Substitutions at the interface between a nanobody and a DUF4440 protein

The surface covered by the nanobody was a patchwork of helix, strand and loop on its target, a DUF4440 domain-containing protein from Pseudomonadota. It offered aromatic and aliphatic side chains for packing, charges of both signs, and backbone groups available for hydrogen bonding. All structures and binding effects described here were predicted by computation, and none was measured.

Target sequence: MARQGTERVWARALRDEEKAAIAERCERFVREEFKPRFLPQIRVTEFNYPVDIFGKWRGGQYSFIERFRSGFADNLGEEFDEAFTRLDHREDCLTETRFDVMWRRHTGRWFLLHAALTLEEALERVRTDELLWPIS

Starting nanobody sequence: QLQLVESGGGLVQPGGSLRLSCEASGFTFRLHRMGWYRQAPGKQRELVAYIYPLKITDYADSVKGRFTISRDNAKNTVYLQMNSLRPEDTAIYYCAKAGSFFSPSRSYYWGKGTPVTVSS

The two are predicted to dock like this:
């Protein structure tokens, strides 16, 4: 339940088991769709190179993340994560679970691309809309 | 081995045009976002233009309407058409394979760059 100033707003946060089910579905999508297309094998280079694609919850936001590993001599092997697509749970959808699909523009800022989609609708957009694909 | 080779830079008068090219190898070019960045002396490297695998484009506000990024997936080449050039466009221009939006110097593979000078 969320509050805003002196006004109460009706809201529904996801329960832990709901988050787990969504994560399982998204990880299956990554395994079946993203990894075969965008990371079929790790290619080591002398720069930063992708080594994994996965998903992660942070509050009500589920991010698709690409992990990179450094091939630079001064920090060889250091890893870092870049979120490239995010599903923002709509807490104002009290009777169903819906997400805003967020595009991460080249500036690093997030923009709403598709509003209030079900999980399967969101994943179809993630499959087909290149703005939502892994960075590498 | 991953390579990005830029060409097409040079000296040009204000209002002039240049076309930059970047030939890429060593990765599956058609699946990757590509970009042009630039760095003026004493400044940080900044995005100029960005292109997605299926050719959606995005531009820095300072170049929108004057610069056009394009790609030829059959030739593994990215282009930057620069029109109505201004002295403030003077910089070394780098072709880049896409990477992090927060740490571009470490998240990208960069070419050697091609210098562009706009002066009368």
């Amino acid at each position: 339940m969320a509050r805003q100033g002196t006004e109460r707003v009706w809201a529904r946060a996801l329960r832990d088991e709901e988050k787990a089910a969504i994560a399982e579905r998204c990880e299956r999508f990554v395994r079946e769709e993203f990894k075969p297309r965008f990371l079929p094998q790790i290619r080591v280079t002398e720069f930063n190179y992708p080594v994994d694609i996965f998903g992660k919850w942070r509050g009500g936001q589920y991010s698709f993340i690409e992990r990179f590993r450094s091939g630079f001599a001064d920090n060889l092997g250091e890893e870092f994560d870049e979120a490239f697509t995010r599903l923002d749970h709509r807490e104002d959808c009290l009777t169903e679970t819906r997400f805003d699909v967020m595009w991460r523009r080249h500036t690093g800022r997030w923009f709403l691309l598709h509003a209030a989609l079900t999980l399967e609708e969101a994943l179809e957009r993630v499959r087909t809309d290149e703005l939502l694909w892994p960075i590498s | 081995q991953l390579q990005l080779v830029e060409s097409g830079g040079g000296l040009v008068q204000p209002g002039g045009s240049l076309r930059l090219s970047c030939e890429a190898s060593g990765f599956t070019f058609r699946l990757h976002r590509m970009g042009w960045y630039r760095q003026a002396p004493g400044k940080q490297r900044e995005l100029v233009a960005y292109i997605y695998p299926l050719k959606i484009t995005d531009y820095a506000d300072s170049v929108k309407g004057r610069f056009t990024i394009s790609r030829d997936n059959a030739k593994n080449t990215v282009y930057l058409q620069m029109n109505s050039l201004r002295p403030e466009d003077t910089a070394i221009y780098y072709c880049a394979k896409a990477g992090s939006f927060f740490s571009p110097s470490r998240s990208y593979y960069w070419g050697k760059g091609t210098p562009v000078t706009v002066s009368s």

Residues are numbered sequentially along each chain, without an antibody numbering scheme. In the starting model, the binder's CDR1 loop met target Trp133 and Ser136. CDR2 lay against target Glu130 and Leu131 and reached Trp103, Arg105 and His106. CDR3 spread from target Phe47 and Phe72 across to Glu82, Arg104 and Ile135. Each trial modified the best design so far, called the incumbent, and was compared with it.

Trial 1. The F101S form was predicted to perform on a par with the incumbent against the target. In CDR3, Phe101 had rested against target Arg104, Arg105, His106 and Ile135. Serine gave up this packing and formed a hydrogen bond to target Glu82, while binder Pro53 lost contact with target Trp133. The new polar bond may have offset the loss of the ring. The starting design remained the incumbent.

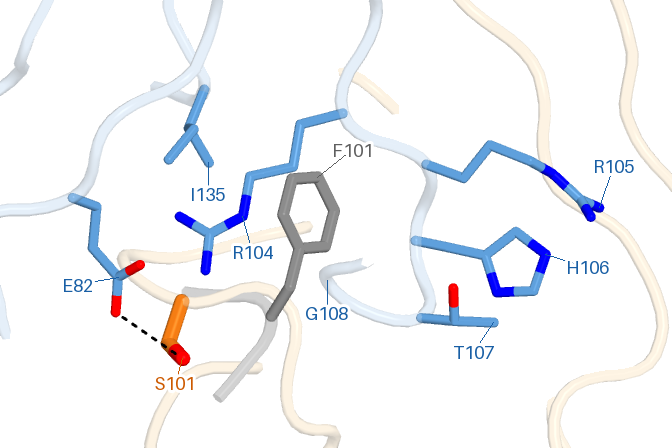
F101S is shown near target Glu82, Arg104, His106 and Ile135, with the old side chain gray, the new one orange and target residues blue. Dashes in these pictures mark polar contacts in a single prediction; the discussion ignores those that don't recur across predictions.

Trial 2. Under P53Y/S100R, predicted binding was far worse. Pro53 in CDR2 had packed against target Trp133, and Ser100 in CDR3 had hydrogen-bonded to target Glu82. The variant could not be placed reliably on the target, so its contacts were unknown. Either larger side chain might have crowded the interface, but their effects could not be separated, and both were dropped.

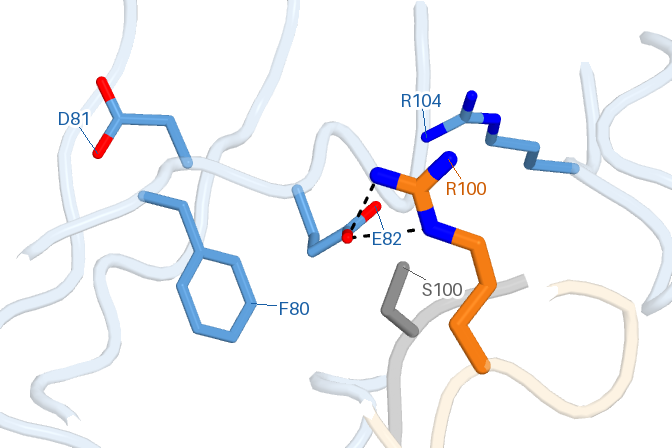
S100R is shown with target Phe80, Asp81, Glu82 and Arg104.

Trial 3. For F101M, the prediction was, in short, likely no change in binding. Of the four target residues touched by binder Phe101, the flexible methionine kept only His106. Together with the serine result, this suggested that an aromatic ring was dispensable here, however extensive its contacts looked. The incumbent kept its phenylalanine.

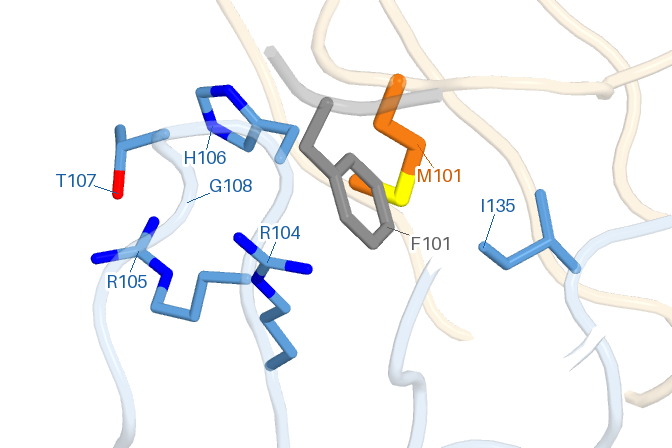
F101M is shown beside target Arg104, Arg105, His106 and Ile135.

Trial 4. The computed effect of F101R/S105G was unfavorable for binding. In place of the phenylalanine's broad packing, binder Arg101 lay against target His106 and Thr107 and hydrogen-bonded to their backbone, but it also brought a positive charge close to target Arg104. Repulsion plausibly outweighed the new bonds. Binder position 105 made no lasting contact before or after, although glycine there could have loosened CDR3. Neither substitution was kept.

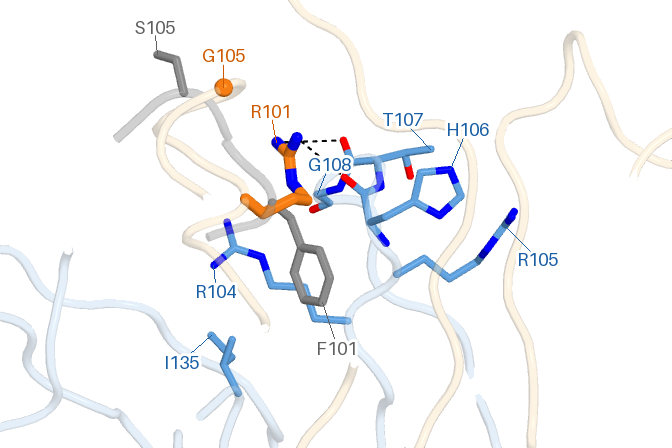
F101R/S105G is shown with target Arg104, His106, Thr107 and their neighbors.

Trial 5. K55G/G99L greatly improved predicted binding. In CDR2, Lys55 had only grazed target Glu130, whereas Gly55 formed a backbone hydrogen bond to it. In CDR3, Gly99 had lightly touched target Ile135, whereas Leu99 packed against target Phe47. Binder Phe101 lost contact with target Arg105. Glycine permits backbone angles that other residues disfavor, and leucine can cover an exposed aromatic ring, so either or both may have supplied the gain. This variant became the incumbent.

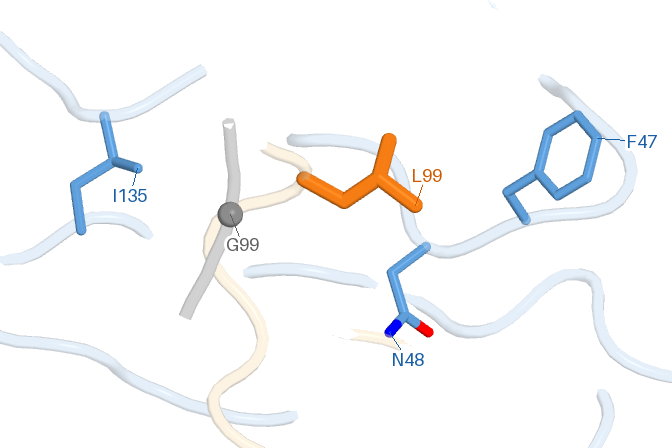
G99L is shown with target Phe47, Asn48 and Ile135.

Trial 6. The I56A/L99Q substitutions compromised predicted affinity for the target. Ala56 in CDR2 preserved the backbone bond and packing with target Glu130 but no longer reached Leu131. Binder Gln99 left target Phe47 to lie against Asn48 and bond to its backbone. Nearby, binder Ser100 exchanged packing on target Phe68 for a hydrogen bond to Glu82. Both substitutions removed hydrophobic contacts, which the new polar ones apparently did not repay. The incumbent stood.

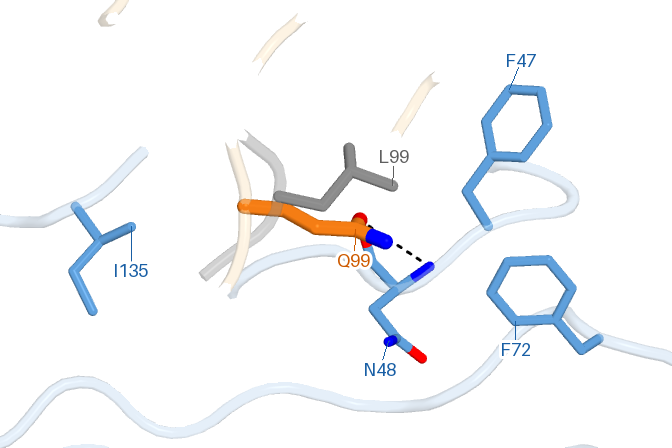
L99Q is shown with target Phe47, Asn48, Phe72 and Ile135.

Trial 7. Against the target, the Y52K form was predicted to perform far worse than the incumbent. Tyr52 in CDR2 had hydrogen-bonded to target Trp103 while packing against Glu130 and Leu131. No dependable binding arrangement emerged for the lysine variant. A flexible, charged chain presumably could not replace a rigid ring that served both roles, even with a glutamate nearby. Tyrosine was retained.

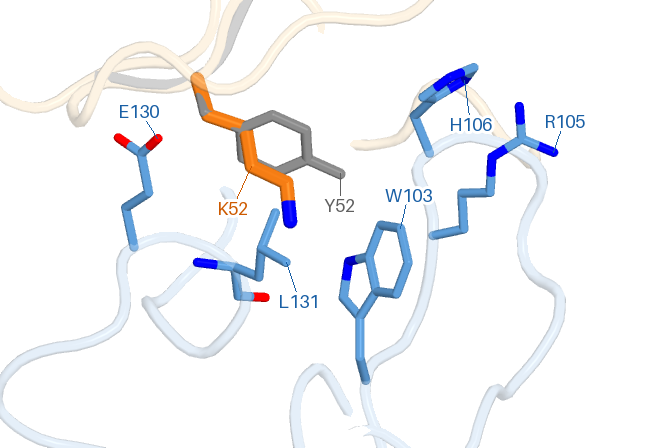
Y52K is shown with the variant laid onto the earlier design's pose, near target Trp103, Glu130 and Leu131.

Trial 8. Under R33F/Y108N, modelled binding was much worse. In CDR1, Phe33 maintained the arginine's packing against target Ile135 but lost its hydrogen bond to the backbone of Trp133. In CDR3, Tyr108 had just brushed target His106, and Asn108 lay against Asn48 instead. Binder Ser100 also lost contact with target Phe68, and binder Phe102 lost its backbone bond to target Glu82. The missing arginine bond was a plausible cause, but this trial did not isolate it. The pair was discarded.

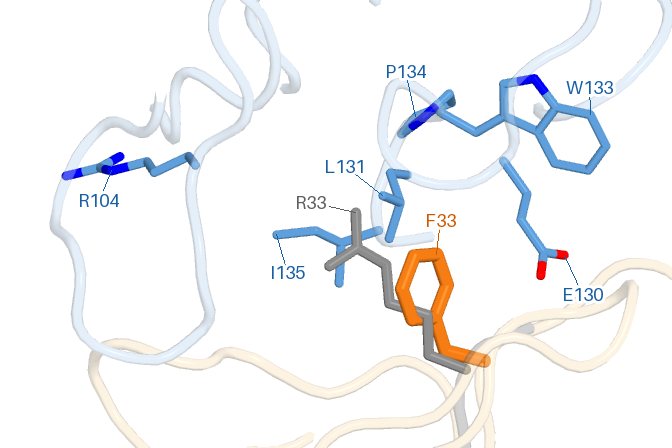
R33F is shown near target Trp133, Pro134 and Ile135.

Trial 9. For P104S, the forecast was likely no change in binding. Neither proline nor serine at this CDR3 position held a steady contact with the target. Elsewhere, binder Phe101 gained packing against target Phe84 and Arg105, while binder Phe102 and Arg106 lost hydrogen bonds to target Glu82 and Asn75, respectively. These adjustments may have balanced one another. Proline stayed.

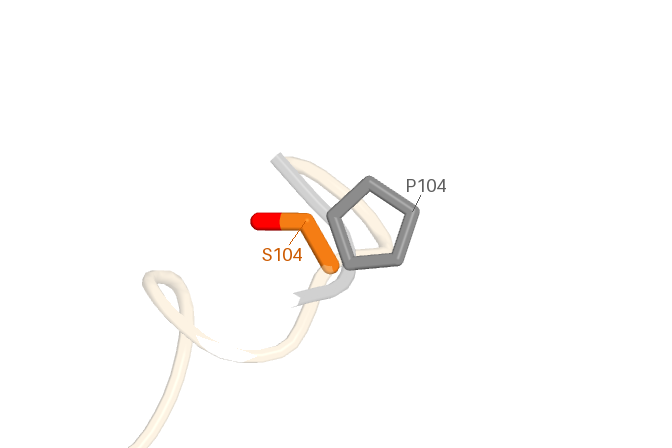
P104S is shown with no target residue close enough to be drawn.

Trial 10. Y50H/F102R had an unfavorable effect on predicted binding. Tyr50 in CDR2 had packed against target His106, which the smaller histidine scarcely reached. In CDR3, Arg102 lay against target Phe80 and Glu82 but lacked the backbone hydrogen bond that Phe102 had made to Glu82. It formed no salt bridge despite the opposite charge beside it. Either substitution could have been responsible, and neither was carried forward.

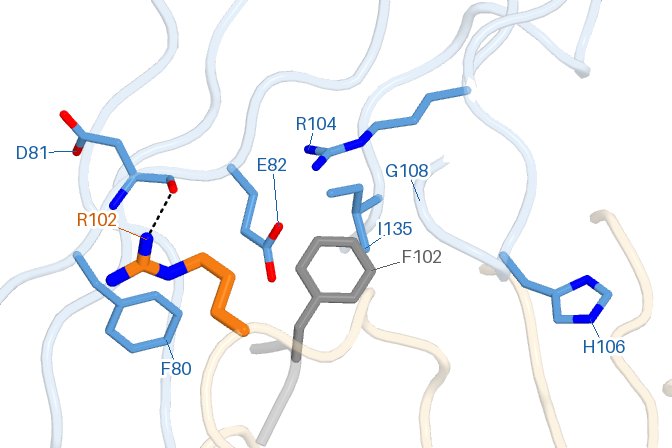
F102R is shown near target Phe80, Asp81, Glu82 and Arg104.

Trial 11. L54I sharply weakened predicted binding. Leu54 in CDR2 had packed against target Glu130 and Trp133 and bonded to Glu130 through its backbone. Isoleucine touched only target Leu131. The backbone bonds from binder Gly55 and Ile56 to Glu130 disappeared too, as did the contact between binder Pro53 and target Trp133. Although the two side chains are isomers, isoleucine branches closer to the backbone, which probably disturbed the fit of the whole turn. Leucine was retained.

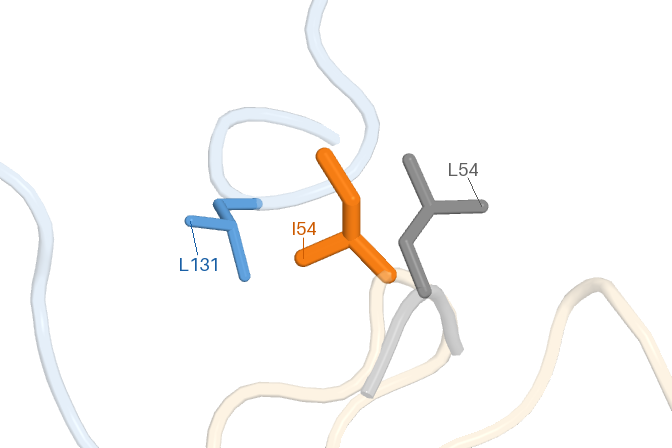
L54I is shown beside target Leu131, with the old binder laid onto the new pose.

Trial 12. The H32S substitution boosted predicted affinity for the target. His32 in CDR1 had rested against target Ser136, whereas serine made no persistent contact in this model. The gains appeared in CDR3, where Ala98 packed against target Ile135 and Phe101 against target Phe84 and Gly108. The smaller side chain may have let the neighboring loop settle more closely. H32S joined K55G/G99L in the incumbent.

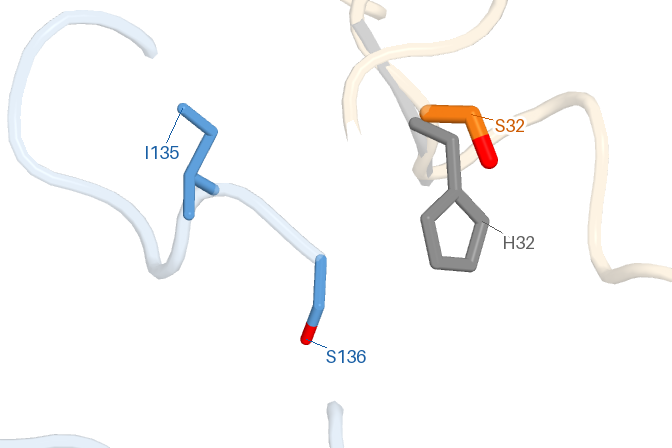
H32S is shown with target Ile135 and Ser136.

Trial 13. The R33L form was predicted to perform worse against the target than the incumbent. Leucine lost the CDR1 arginine's hydrogen bond to the backbone of target Trp133 and only skimmed Ile135. Binder Asp58 also lost its bond to target His106, and new contacts, including one from binder Lys97 to the backbone of target Ser136, evidently did not compensate. Because it stood alone, this substitution supported the inference that arginine's reach and hydrogen bonding mattered here. Arg33 stayed.

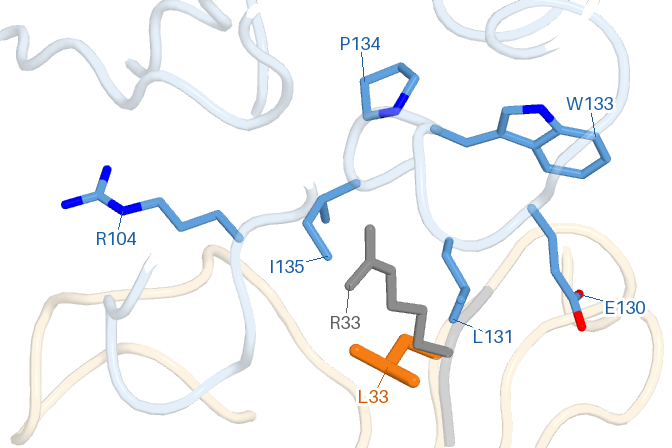
R33L is shown near target Leu131, Trp133 and Ile135.

Trial 14. Under F102G/S105D, predicted binding was better. Binder Phe102 had packed against target Phe80 and Glu82, with a backbone bond to the latter, yet glycine kept no stable contact. Binder position 105 had none as either serine or aspartate. Binder Ser100 gained packing against target Phe80, while binder Phe101 lost contact with target His106 and Gly108. These contacts did not explain the improvement, and neither substitution could be credited alone. Both entered the incumbent.

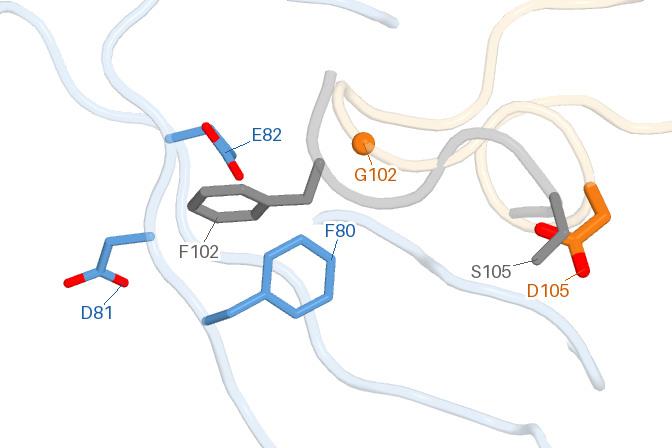
F102G/S105D is shown with target Phe80, Asp81 and Glu82.

Trial 15. For R33D/S100H, the prediction came down to likely far worse binding. Binder Asp33 abandoned target Trp133 and Ile135 for a salt bridge with Arg105 and a bond to the backbone of His106. Binder His100 touched target Asn48 and Phe68, where serine had touched Phe68 and Phe80. The nanobody shifted, gaining a salt bridge from its Arg30 to target Glu130 but losing the contacts of its Tyr50 and Tyr52 with target His106 and Trp103, respectively. The new charge pairs seemingly did not make up for the displaced contacts, and the variant was set aside.

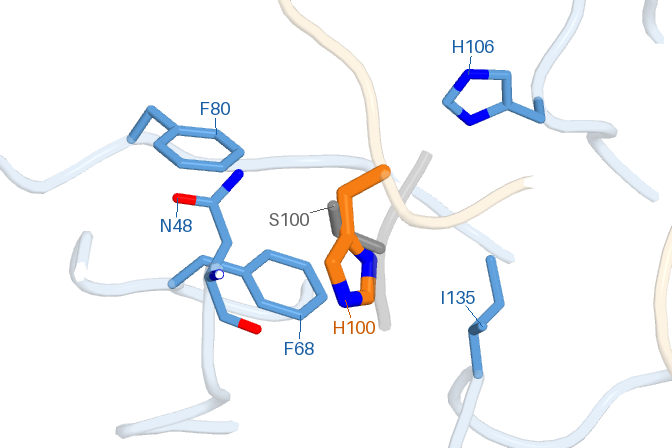
S100H is shown near target Asn48, Phe68 and Phe80.

Trial 16. The modelled effect of G26T/L54I was unfavorable for binding. Position 26 in CDR1 made no sustained contact in either form. Binder Ile54 again exchanged target Glu130 and Trp133 for Leu131. Binder Arg30 and Leu31 gained contacts with Glu130, but binder Arg33 and Tyr52 lost their hydrogen bonds to the target. Given its effect alone in trial 11, L54I was the likelier cause. The incumbent was unchanged.

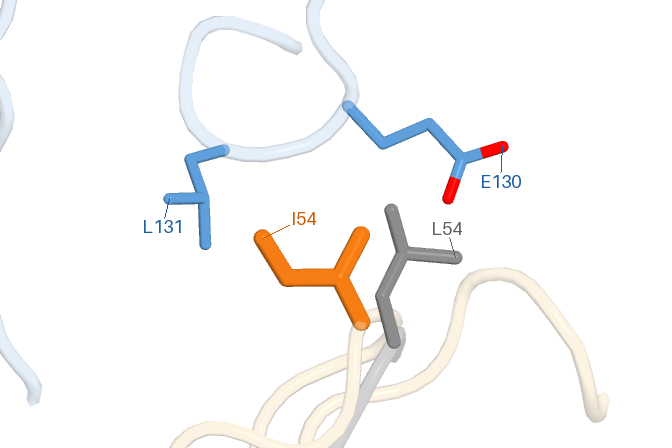
L54I is shown with target Glu130 and Leu131, with the old binder laid onto the new pose.

The best design overall was that of trial 14, carrying H32S/K55G/G99L/F102G/S105D. It was predicted to bind far better than the start, and its interface was modelled with confidence.

Final nanobody sequence: QLQLVESGGGLVQPGGSLRLSCEASGFTFRLSRMGWYRQAPGKQRELVAYIYPLGITDYADSVKGRFTISRDNAKNTVYLQMNSLRPEDTAIYYCAKALSFGSPDRSYYWGKGTPVTVSS

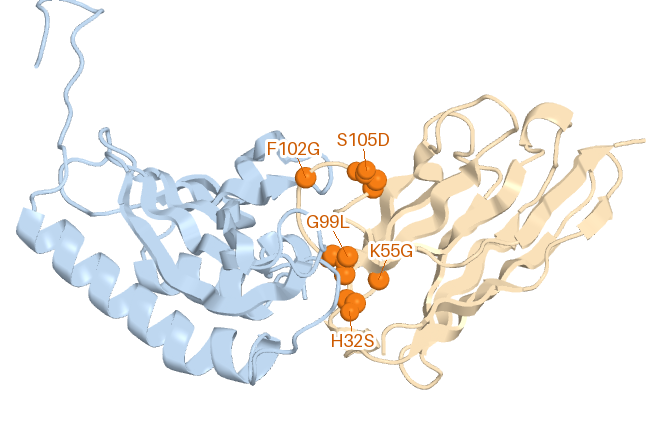
The whole final complex is shown with the target pale blue, the binder pale orange and the side chains that differ from the start as orange spheres.

The predictions favored a binder whose CDR2 backbone engaged target Glu130 through Leu54, Gly55 and Ile56, with the aromatic Tyr52 packed alongside and bonded to target Trp103. Binder Tyr50 against target His106 and binder Asp58 paired with target Arg105 extended this patch, although neither was tested alone. In CDR1, the preference was for a long hydrogen-bond donor, Arg33, reaching the backbone of target Trp133, next to a small Ser32, which bonded to the backbone of target Ser136 in the final model.

In CDR3, the favored designs placed a hydrophobic Leu99 on target Phe47 and a small Ser100 against target Phe68 and Phe80, though the evidence for both came from paired substitutions. Gly102 and Asp105 were likewise favored only as a pair. Binder position 101 tolerated serine or methionine, and position 104 tolerated serine. The predictions argued against isoleucine at binder position 54, lysine at 52 and every replacement tried for Arg33. Less conclusively, they also disfavored bulky residues at binder position 100, a positive charge at 101 beside target Arg104, and the loss of hydrophobic packing at 56 and 99.